The target is an anti-sigma regulatory factor, a serine/threonine protein kinase from Methanothrix.

Target sequence: MRGSFEMAAESRTESLAGIREFILSSTEGSALDRRERFRLMMAVDEAATNIIMYSGSVGIKIECRIYRDRAVVLLRDRGVAFNPLEAPAPEVDRPLEEREVGGLGIFFVRNLTDGAEYRREGDENLLTLTVRHRGGGA

Starting nanobody, numbered sequentially along the chain: QLQLVESGGGLVQAGGSLRLSCTASGSTYSMGWFRQGPGKEREFVAYIRGLDGFTYYADSVKGRFTISRDNAKNTLYLQMNSLKSEDTAVYYCAASDRGSPFLSVWGKGTRVTVSS

Backbone model:
């Protein structure tokens, strides 16, 4: 781990700009290119929005860990258990093709991050998001 | 059931402009544009969030493309300026409703071809 940055924010819409700036500044010296930093920022912004809208938490703790080939963001809240990685069940009367495309959770993991993990630890939600640099390095 | 219909695609010379539209059959919350070029995976283009209207752009289109919406018409727009051959793709509209943070509904797409 090359560095670690932390912030705490109120679980309110007004906090989102500060969270976005935190991710950008935390990753500025990292191996991530602009597209990778954008994907991480977008994923974190969506995760924080979900916490604000659905968890009932009063605060969000955010840690950004910088590694040689990746950045890892941890979001913690003390709200109700809510796993943003689970897609809603598709309607049973829909064609199979539409059901396979319906869940943004899978699209979110596949298109914005290289890894996403959710855990409930006691009264905390922990969401872990990973974006890797796709250079030639190991 | 929410449905999205894209329009406005076509053939355009490099340096030209197009405006895509996406009309929703009902109320939407967050909306976005994605695209899939020949032999490539679907990629993010632009997004507008329902909560606060914040917009995101892929780096490859920032400064050239503008996302906007008209809530009275349930319509999302993508203004594409200074088009390049690498912008050739099928463009898809995606949306969520108020009760979900997910972009769970997709249109069928509209094709944009940029000739050099």
């Amino acid at each position: 781990m090359r560095g670690s940055f932390e912030m705490a924010a109120e679980s309110r819409t007004e906090s989102l700009a500060g969270i976005r700036e935190f991710i950008l500044s935390s990753t500025e010296g990292s191996a991530l290119d602009r597209r990778e930093r954008f994907r991480l920022m977008m994923a974190v912004d969506e995760a924080a929005t979900n916490i604000i809208m659905y968890s009932g938490s009063v605060g969000i703790k955010i840690e950004c860990r910088i590694y040689r080939d990746r950045a890892v963001v941890l979001l913690r809240d003390r709200g109700v258990a809510f796993n943003p990685l689970e897609a809603p069940a598709p309607e049973v009367d829909r064609p199979l093709e539409e059901r396979e495309v319906g869940g943004l959770g899978i699209f979110f993991v596949r298109n914005l991050t290289d890894g996403a993990e959710y855990r409930r630890e006691g009264d905390e939600n922990l969401l872990t998001l990973t974006v890797r640099h796709r250079g030639g390095g190991a | 059931q929410l449905q999205l219909v894209e329009s406005g695609g076509g053939l355009v010379q490099a340096g030209g402009s197009l405006r895509l539209s996406c009309t929703a059959s009902g109320s939407t919350y967050s909306m976005g544009w994605f695209r899939q070029g020949p032999g490539k995976e679907r990629e993010f283009v632009a997004y507008i969030r329902g909560l606060d209207g914040f917009t995101y752009y892929a780096d490859s289109v920032k400064g050239r493309f503008t996302i906007s919406r008209d809530n009275a018409k349930n319509t999302l727009y993508l203004q594409m300026n200074s088009l390049k051959s690498e912008d050739t793709a099928v463009y898809y509209c995606a949306a969520s409703d108020r009760g979900s943070p997910f972009l769970s509904v997709w249109g069928k797409g509209t094709r944009v071809t940029v000739s050099s």

Every structure and binding outcome here is a computational estimate, and none has been measured.

## Design 1: Positions 52 and 104

We begin with Asp52Leu and Ser104Thr in the binder. The starting nanobody cannot be placed reliably on the target, so neither old residue has known partners. Following these mutations, the complex is predicted to be less stable. The variant cannot be placed either, leaving no contacts to explain why. We keep the starting sequence.

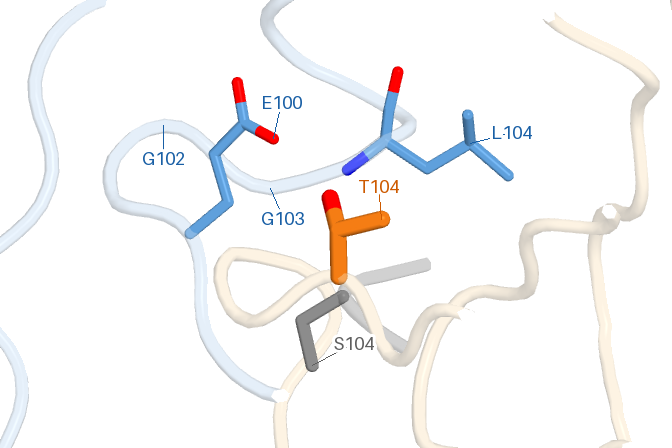
Ser104Thr, with the old side chain gray, the new one orange, and target Glu100, Gly102, Gly103 and Leu104 blue. The close-ups each come from a single predicted structure, whose polar contacts are dashed; the discussion ignores those that don't recur across predictions.

## Design 2: Positions 49 and 102

Next come Arg49Ile and Phe102Tyr, again with no known contacts beforehand. In the prediction, this pair greatly strengthens binding. A definite arrangement emerges, with binder Ile49 against target Asp45 and binder Tyr102 against Pro88 in a target loop. Perhaps compact isoleucine fits where arginine is too long, but either mutation could be responsible. We carry both forward.

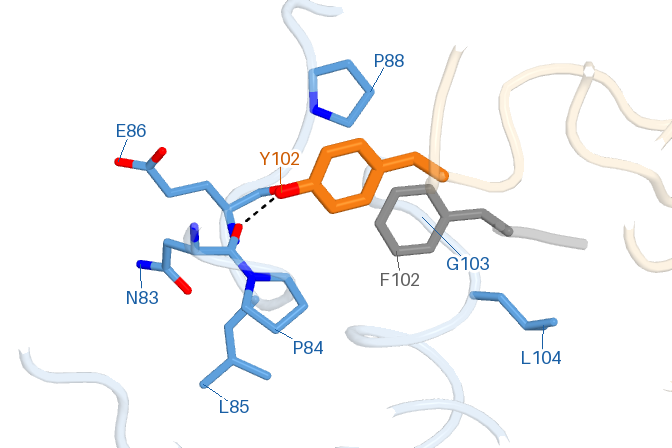
Phe102Tyr, with target Asn83, Glu86 and Pro88.

## Design 3: Positions 29, 49, 51 and 54

Now consider Tyr29Phe, Ile49Val, Leu51Ile and Phe54Glu. Binder Tyr29, Ile49 and Phe54 touch target Met53, Asp45 and Arg20 respectively, while Leu51 nestles among the target's Thr13, Leu16, Thr49, Ile52 and Met53. When these mutations enter the best design so far, predicted binding is greatly weakened. No reliable placement survives. Reshaping several side chains may spoil the fit against the target's helices.

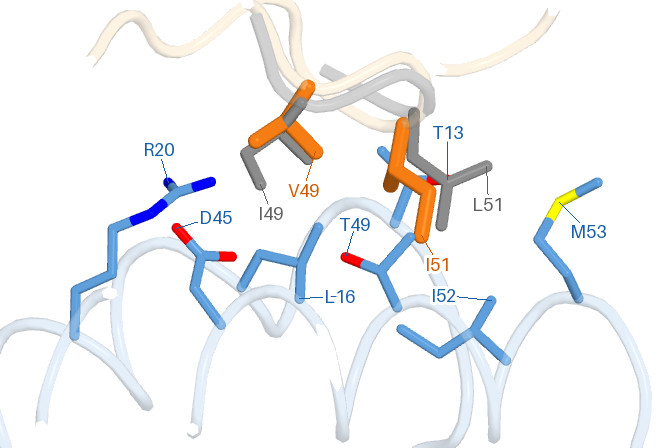
Leu51Ile and Ile49Val, overlaid on the earlier pose, with target Leu16, Asp45 and Met53.

## Design 4: Positions 100, 101, 102 and 104

In the binder's third loop, we try Ser100Asp, Pro101Leu, Tyr102Phe and Ser104Gly. Ser100 grazes target Tyr54, Pro101 rests on target Tyr54 and Phe82, Tyr102 meets target Pro88, and Ser104 has no regular partner. As far as predicted binding goes, the set is strongly detrimental. The binder's position becomes uncertain, possibly because the loop loses proline's rigidity or tyrosine's hydroxyl.

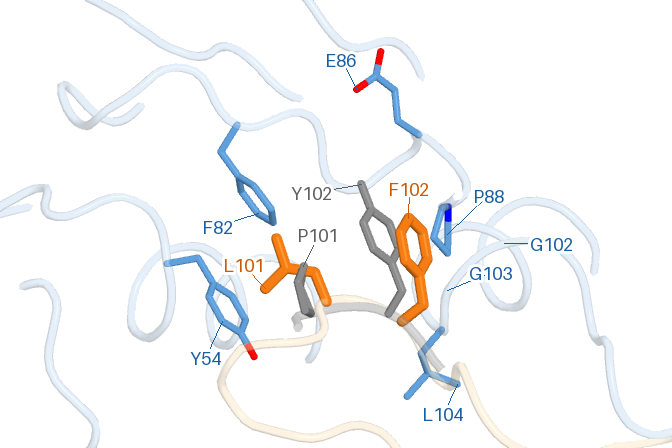
Tyr102Phe and Pro101Leu, overlaid on the earlier pose, with target Tyr54, Phe82 and Pro88.

## Design 5: Positions 29, 50, 100 and 104

Take Tyr29Gly, Gly50Ser, Ser100Asn and Ser104Lys. Binder Tyr29 leans on target Met53 and Ser100 brushes target Tyr54, while the other two make no lasting contact. With these installed, the nanobody is expected to prove a superior binder.

Lys104 reaches target Phe107, and Ser50 lightly meets target Thr49 and Met53. Gly29 and Asn100 lack steady partners, but binder Arg98 now covers target Met53. The long carbon chains of lysine and arginine may suit these nonpolar surfaces, though no single mutation can take the credit. All four stay.

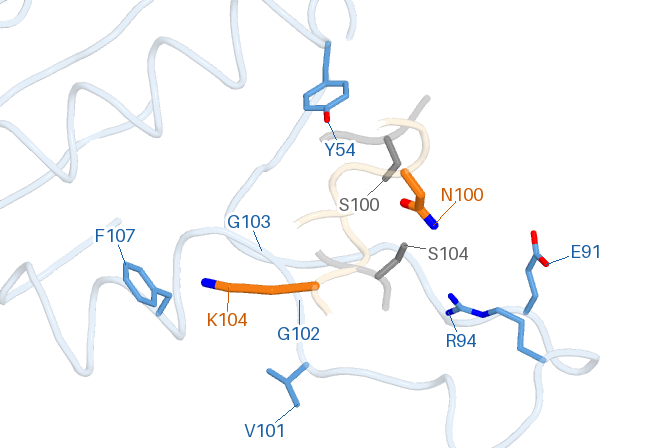
Ser104Lys and Ser100Asn, with target Tyr54 and Phe107.

## Design 6: Positions 97 and 103

Here we make Asp97Ile and Leu103Asp. Binder Asp97 only skims target Tyr54, as Leu103 does target Arg94 and Glu100. If these mutations are made, binding is predicted to be far poorer.

Ile97's backbone hydrogen-bonds to target Tyr54, but Asp103 finds no steady partner. Binder Ser30 loses its hydrogen bond to target Glu46, and binder Arg98 its backbone bond to target Tyr54. Lightly touching residues may therefore help position the rest of the interface.

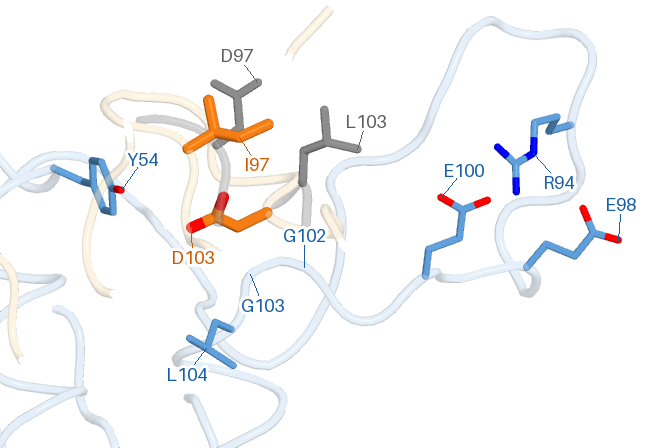
Leu103Asp and Asp97Ile, with target Tyr54, Arg94 and Glu100.

## Design 7: Positions 30, 51, 96 and 104

We turn to Ser30Arg, Leu51Val, Ser96Gly and Lys104Phe. Binder Ser30 hydrogen-bonds to target Glu46, Leu51 fills its patch on the target's helices, Ser96 has no consistent contact, and Lys104 lies against target Phe107. Following these mutations, the modelled complex is much less stable.

Arg30 gains a salt bridge to target Glu46 and a hydrogen bond to target Asn50. Phe104 lies along target Gly102 to Leu104, and Gly96 grazes that leucine. But Val51 retains only target Thr13, binder Ile49 loses its contact with target Asp45, binder Tyr56 its hydrogen bond there, and binder Asp52 its contact with target Leu16. The losses apparently outweigh the gains.

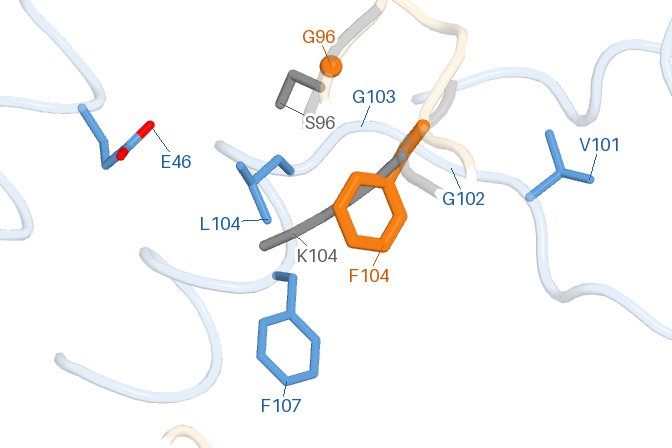
Lys104Phe and Ser96Gly, with target Gly102, Gly103 and Leu104.

## Design 8: Positions 30 and 102

Our next pair is Ser30Asn and Tyr102Trp. Binder Ser30 bonds to target Glu46, while Tyr102 by now touches target Phe82, Glu86, Ala87 and Pro88 and hydrogen-bonds to the backbone of target Asn83. These mutations strengthen computed binding.

Asn30 preserves the bond. Trp102 keeps tyrosine's contacts, adding a hydrogen bond to target Glu86's backbone and a backbone-to-backbone bond with target Gly103. Binder Lys104 gains target Leu104, while binder Tyr47 loses its packing against target Glu46. The larger ring may seat the loop better, although Asn30 could contribute. We keep both.

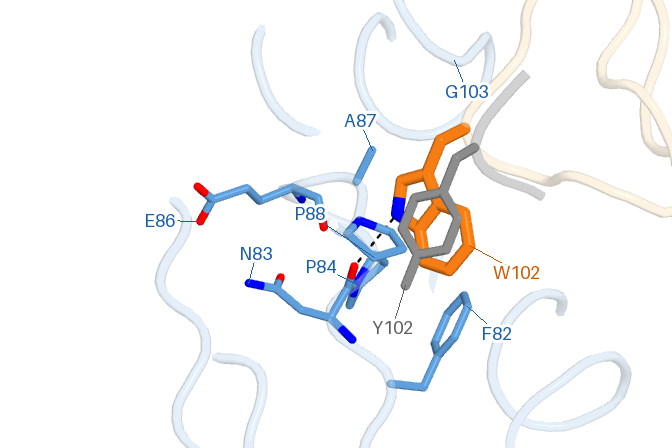
Tyr102Trp, with target Phe82, Asn83, Glu86, Pro88 and Gly103.

## Design 9: Positions 56 and 103

Now we try Tyr56Ile and Leu103Ile. Binder Tyr56 presses against target Phe38, Met41, Met42 and Asp45, hydrogen-bonding to the last, and Leu103 brushes target Arg94 and Gly103. When these are introduced into the best design so far, modelled binding is sharply weakened. No dependable arrangement remains, plausibly because isoleucine offers neither tyrosine's broad ring nor its hydroxyl.

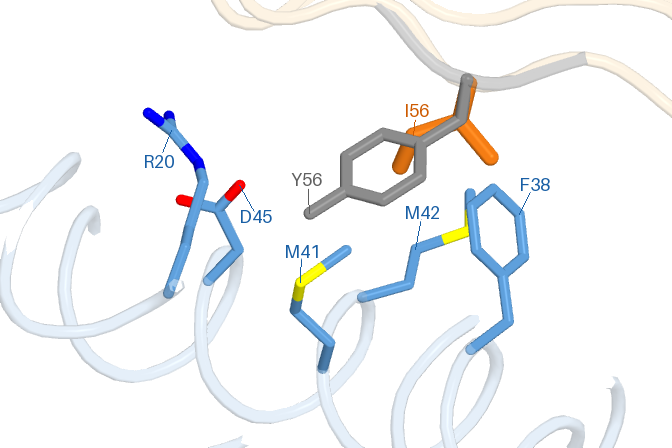
Tyr56Ile, overlaid on the earlier pose, with target Phe38, Met41, Met42 and Asp45.

## Design 10: Positions 56 and 96

Tyr56Leu and Ser96Met replace that same tyrosine and a serine that skims target Leu104 and Gly105. For predicted binding, this pair is highly detrimental, and the binder cannot be placed with confidence. Both aliphatic replacements point toward a need for tyrosine, though each comes with another mutation.

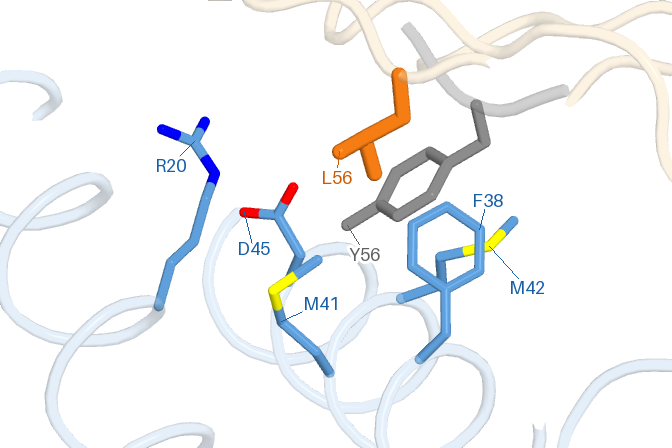
Tyr56Leu, with target Phe38, Met41, Met42 and Asp45.

## Design 11: Positions 54 and 95

Consider Phe54Asp and Ala95Phe. Binder Phe54 lies against target Arg20, and Ala95 just reaches target Leu104. With both installed, we get a predicted binder that is far inferior and has no settled position. Aspartate could pair with arginine, but it removes a ring that may stack against that side chain. Phenylalanine may also crowd position 95.

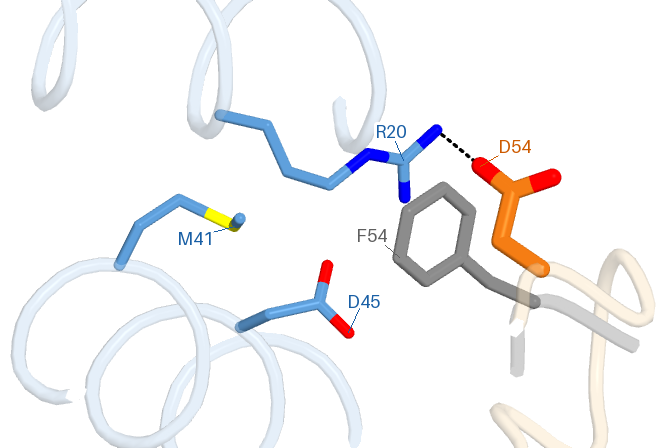
Phe54Asp, with target Arg20, Met41 and Asp45.

## Design 12: Positions 54 and 97

Phe54Met and Asp97Asn alter the binder's ring beside target Arg20 and its light contact with target Tyr54. If we make them, binding is expected to be poorer. Both contacts persist, so they do not explain the decline. Flexible methionine may simply suit arginine less well than an aromatic face does.

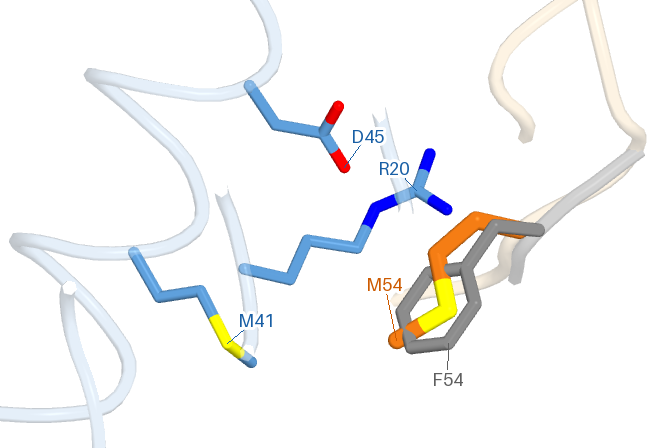
Phe54Met, with target Arg20, Met41 and Asp45.

## Design 13: Positions 31 and 54

This time Phe54Met comes with Met31Val. Binder Phe54 touches target Arg20, and Met31 grazes target Leu104. Following these mutations, the computed complex is far less stable. Both contacts again remain. The steeper drop than in the previous design hints at a cost from Met31Val, perhaps within the nanobody's own packing.

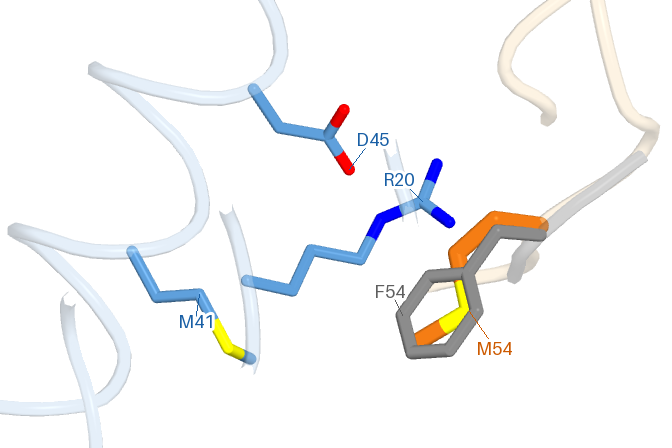
Phe54Met in this design, with target Arg20, Met41 and Asp45.

## Design 14: Positions 52, 54, 96 and 104

Next are Asp52Pro, Phe54Tyr, Ser96Ala and Lys104Leu. Binder Asp52 touches target Leu16 and forms a salt bridge with target Arg20, which Phe54 also meets. Ser96 skims target Leu104 and Gly105, and Lys104 rests on target Val101, Gly103 and Leu104. Together, the mutations greatly weaken predicted binding. With no trustworthy placement, the missing salt bridge is only one possible cause.

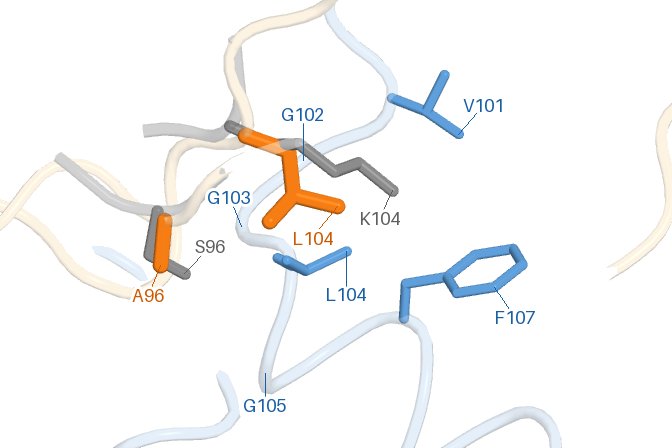
Lys104Leu and Ser96Ala, overlaid on the earlier pose, with target Val101, Gly103, Leu104 and Gly105.

## Design 15: Positions 47, 52, 54 and 104

Take Tyr47Leu, Asp52Lys, Phe54Met and Lys104Asp. Binder Tyr47 contacts target Met42, Leu104 and Phe108 and hydrogen-bonds to target Glu46, and the others have the partners we just met. When these enter the best design so far, predicted binding is severely weakened. No clear arrangement emerges. Lys52 may repel target Arg20, and removing two aromatic rings probably costs packing.

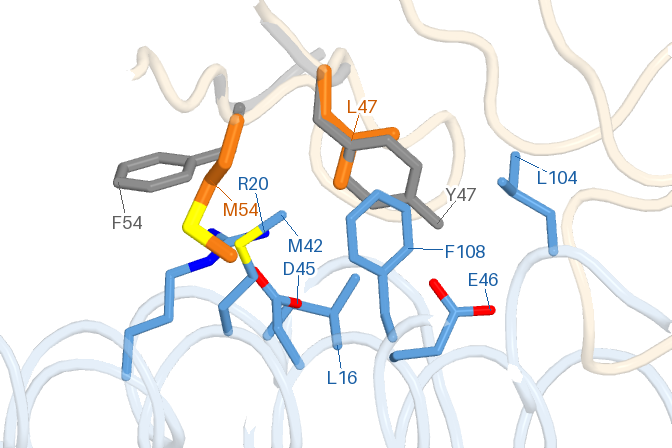
Tyr47Leu and Phe54Met, overlaid on the earlier pose, with target Arg20, Met42, Glu46 and Phe108.

## What the predictions favor

The best overall is design 8, with a confidently modelled interface and far better predicted binding than the start. It carries Tyr29Gly, Ser30Asn, Arg49Ile, Gly50Ser, Ser100Asn, Phe102Trp and Ser104Lys.

Final sequence: QLQLVESGGGLVQAGGSLRLSCTASGSTGNMGWFRQGPGKEREFVAYIISLDGFTYYADSVKGRFTISRDNAKNTLYLQMNSLKSEDTAVYYCAASDRGNPWLKVWGKGTRVTVSS

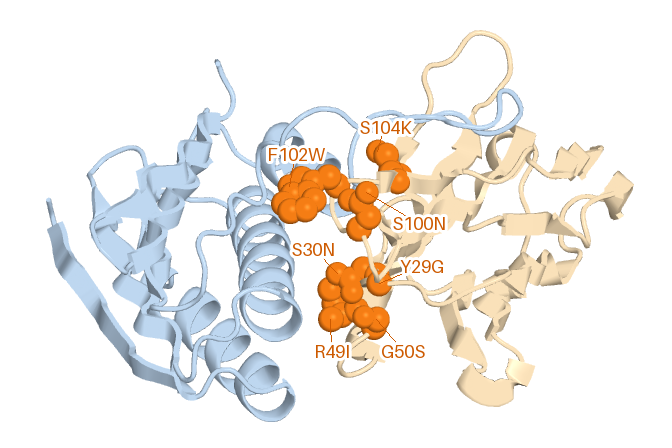
The final complex, with the target pale blue, the binder pale orange, and side chains that differ from the start as orange spheres.

So what does this target want? Because mutations always come in groups, each preference is an inference. Against the target's helices, the predictions favor binder tyrosines at 47 and 56, combining nonpolar packing with hydrogen bonds to target Glu46 and Asp45. They also favor isoleucine at 49, leucine at 51 and a small polar residue at 30. Target Arg20 appears best served by binder Asp52 and Phe54, an acid and a ring.

Against the target's loops, they favor the binder's rigid Pro101, broad Trp102 and long Lys104. Binder Phe34 and Phe44 add nonpolar contact around target Phe108, and binder Asp59 pairs with target Arg35, though these three are never varied.

The predictions discourage removing the binder's rings at 47, 54 and 56, reshaping Leu51, losing the negative charge at 52, and assuming that lightly touching positions such as 31, 97 and 103 are free to change.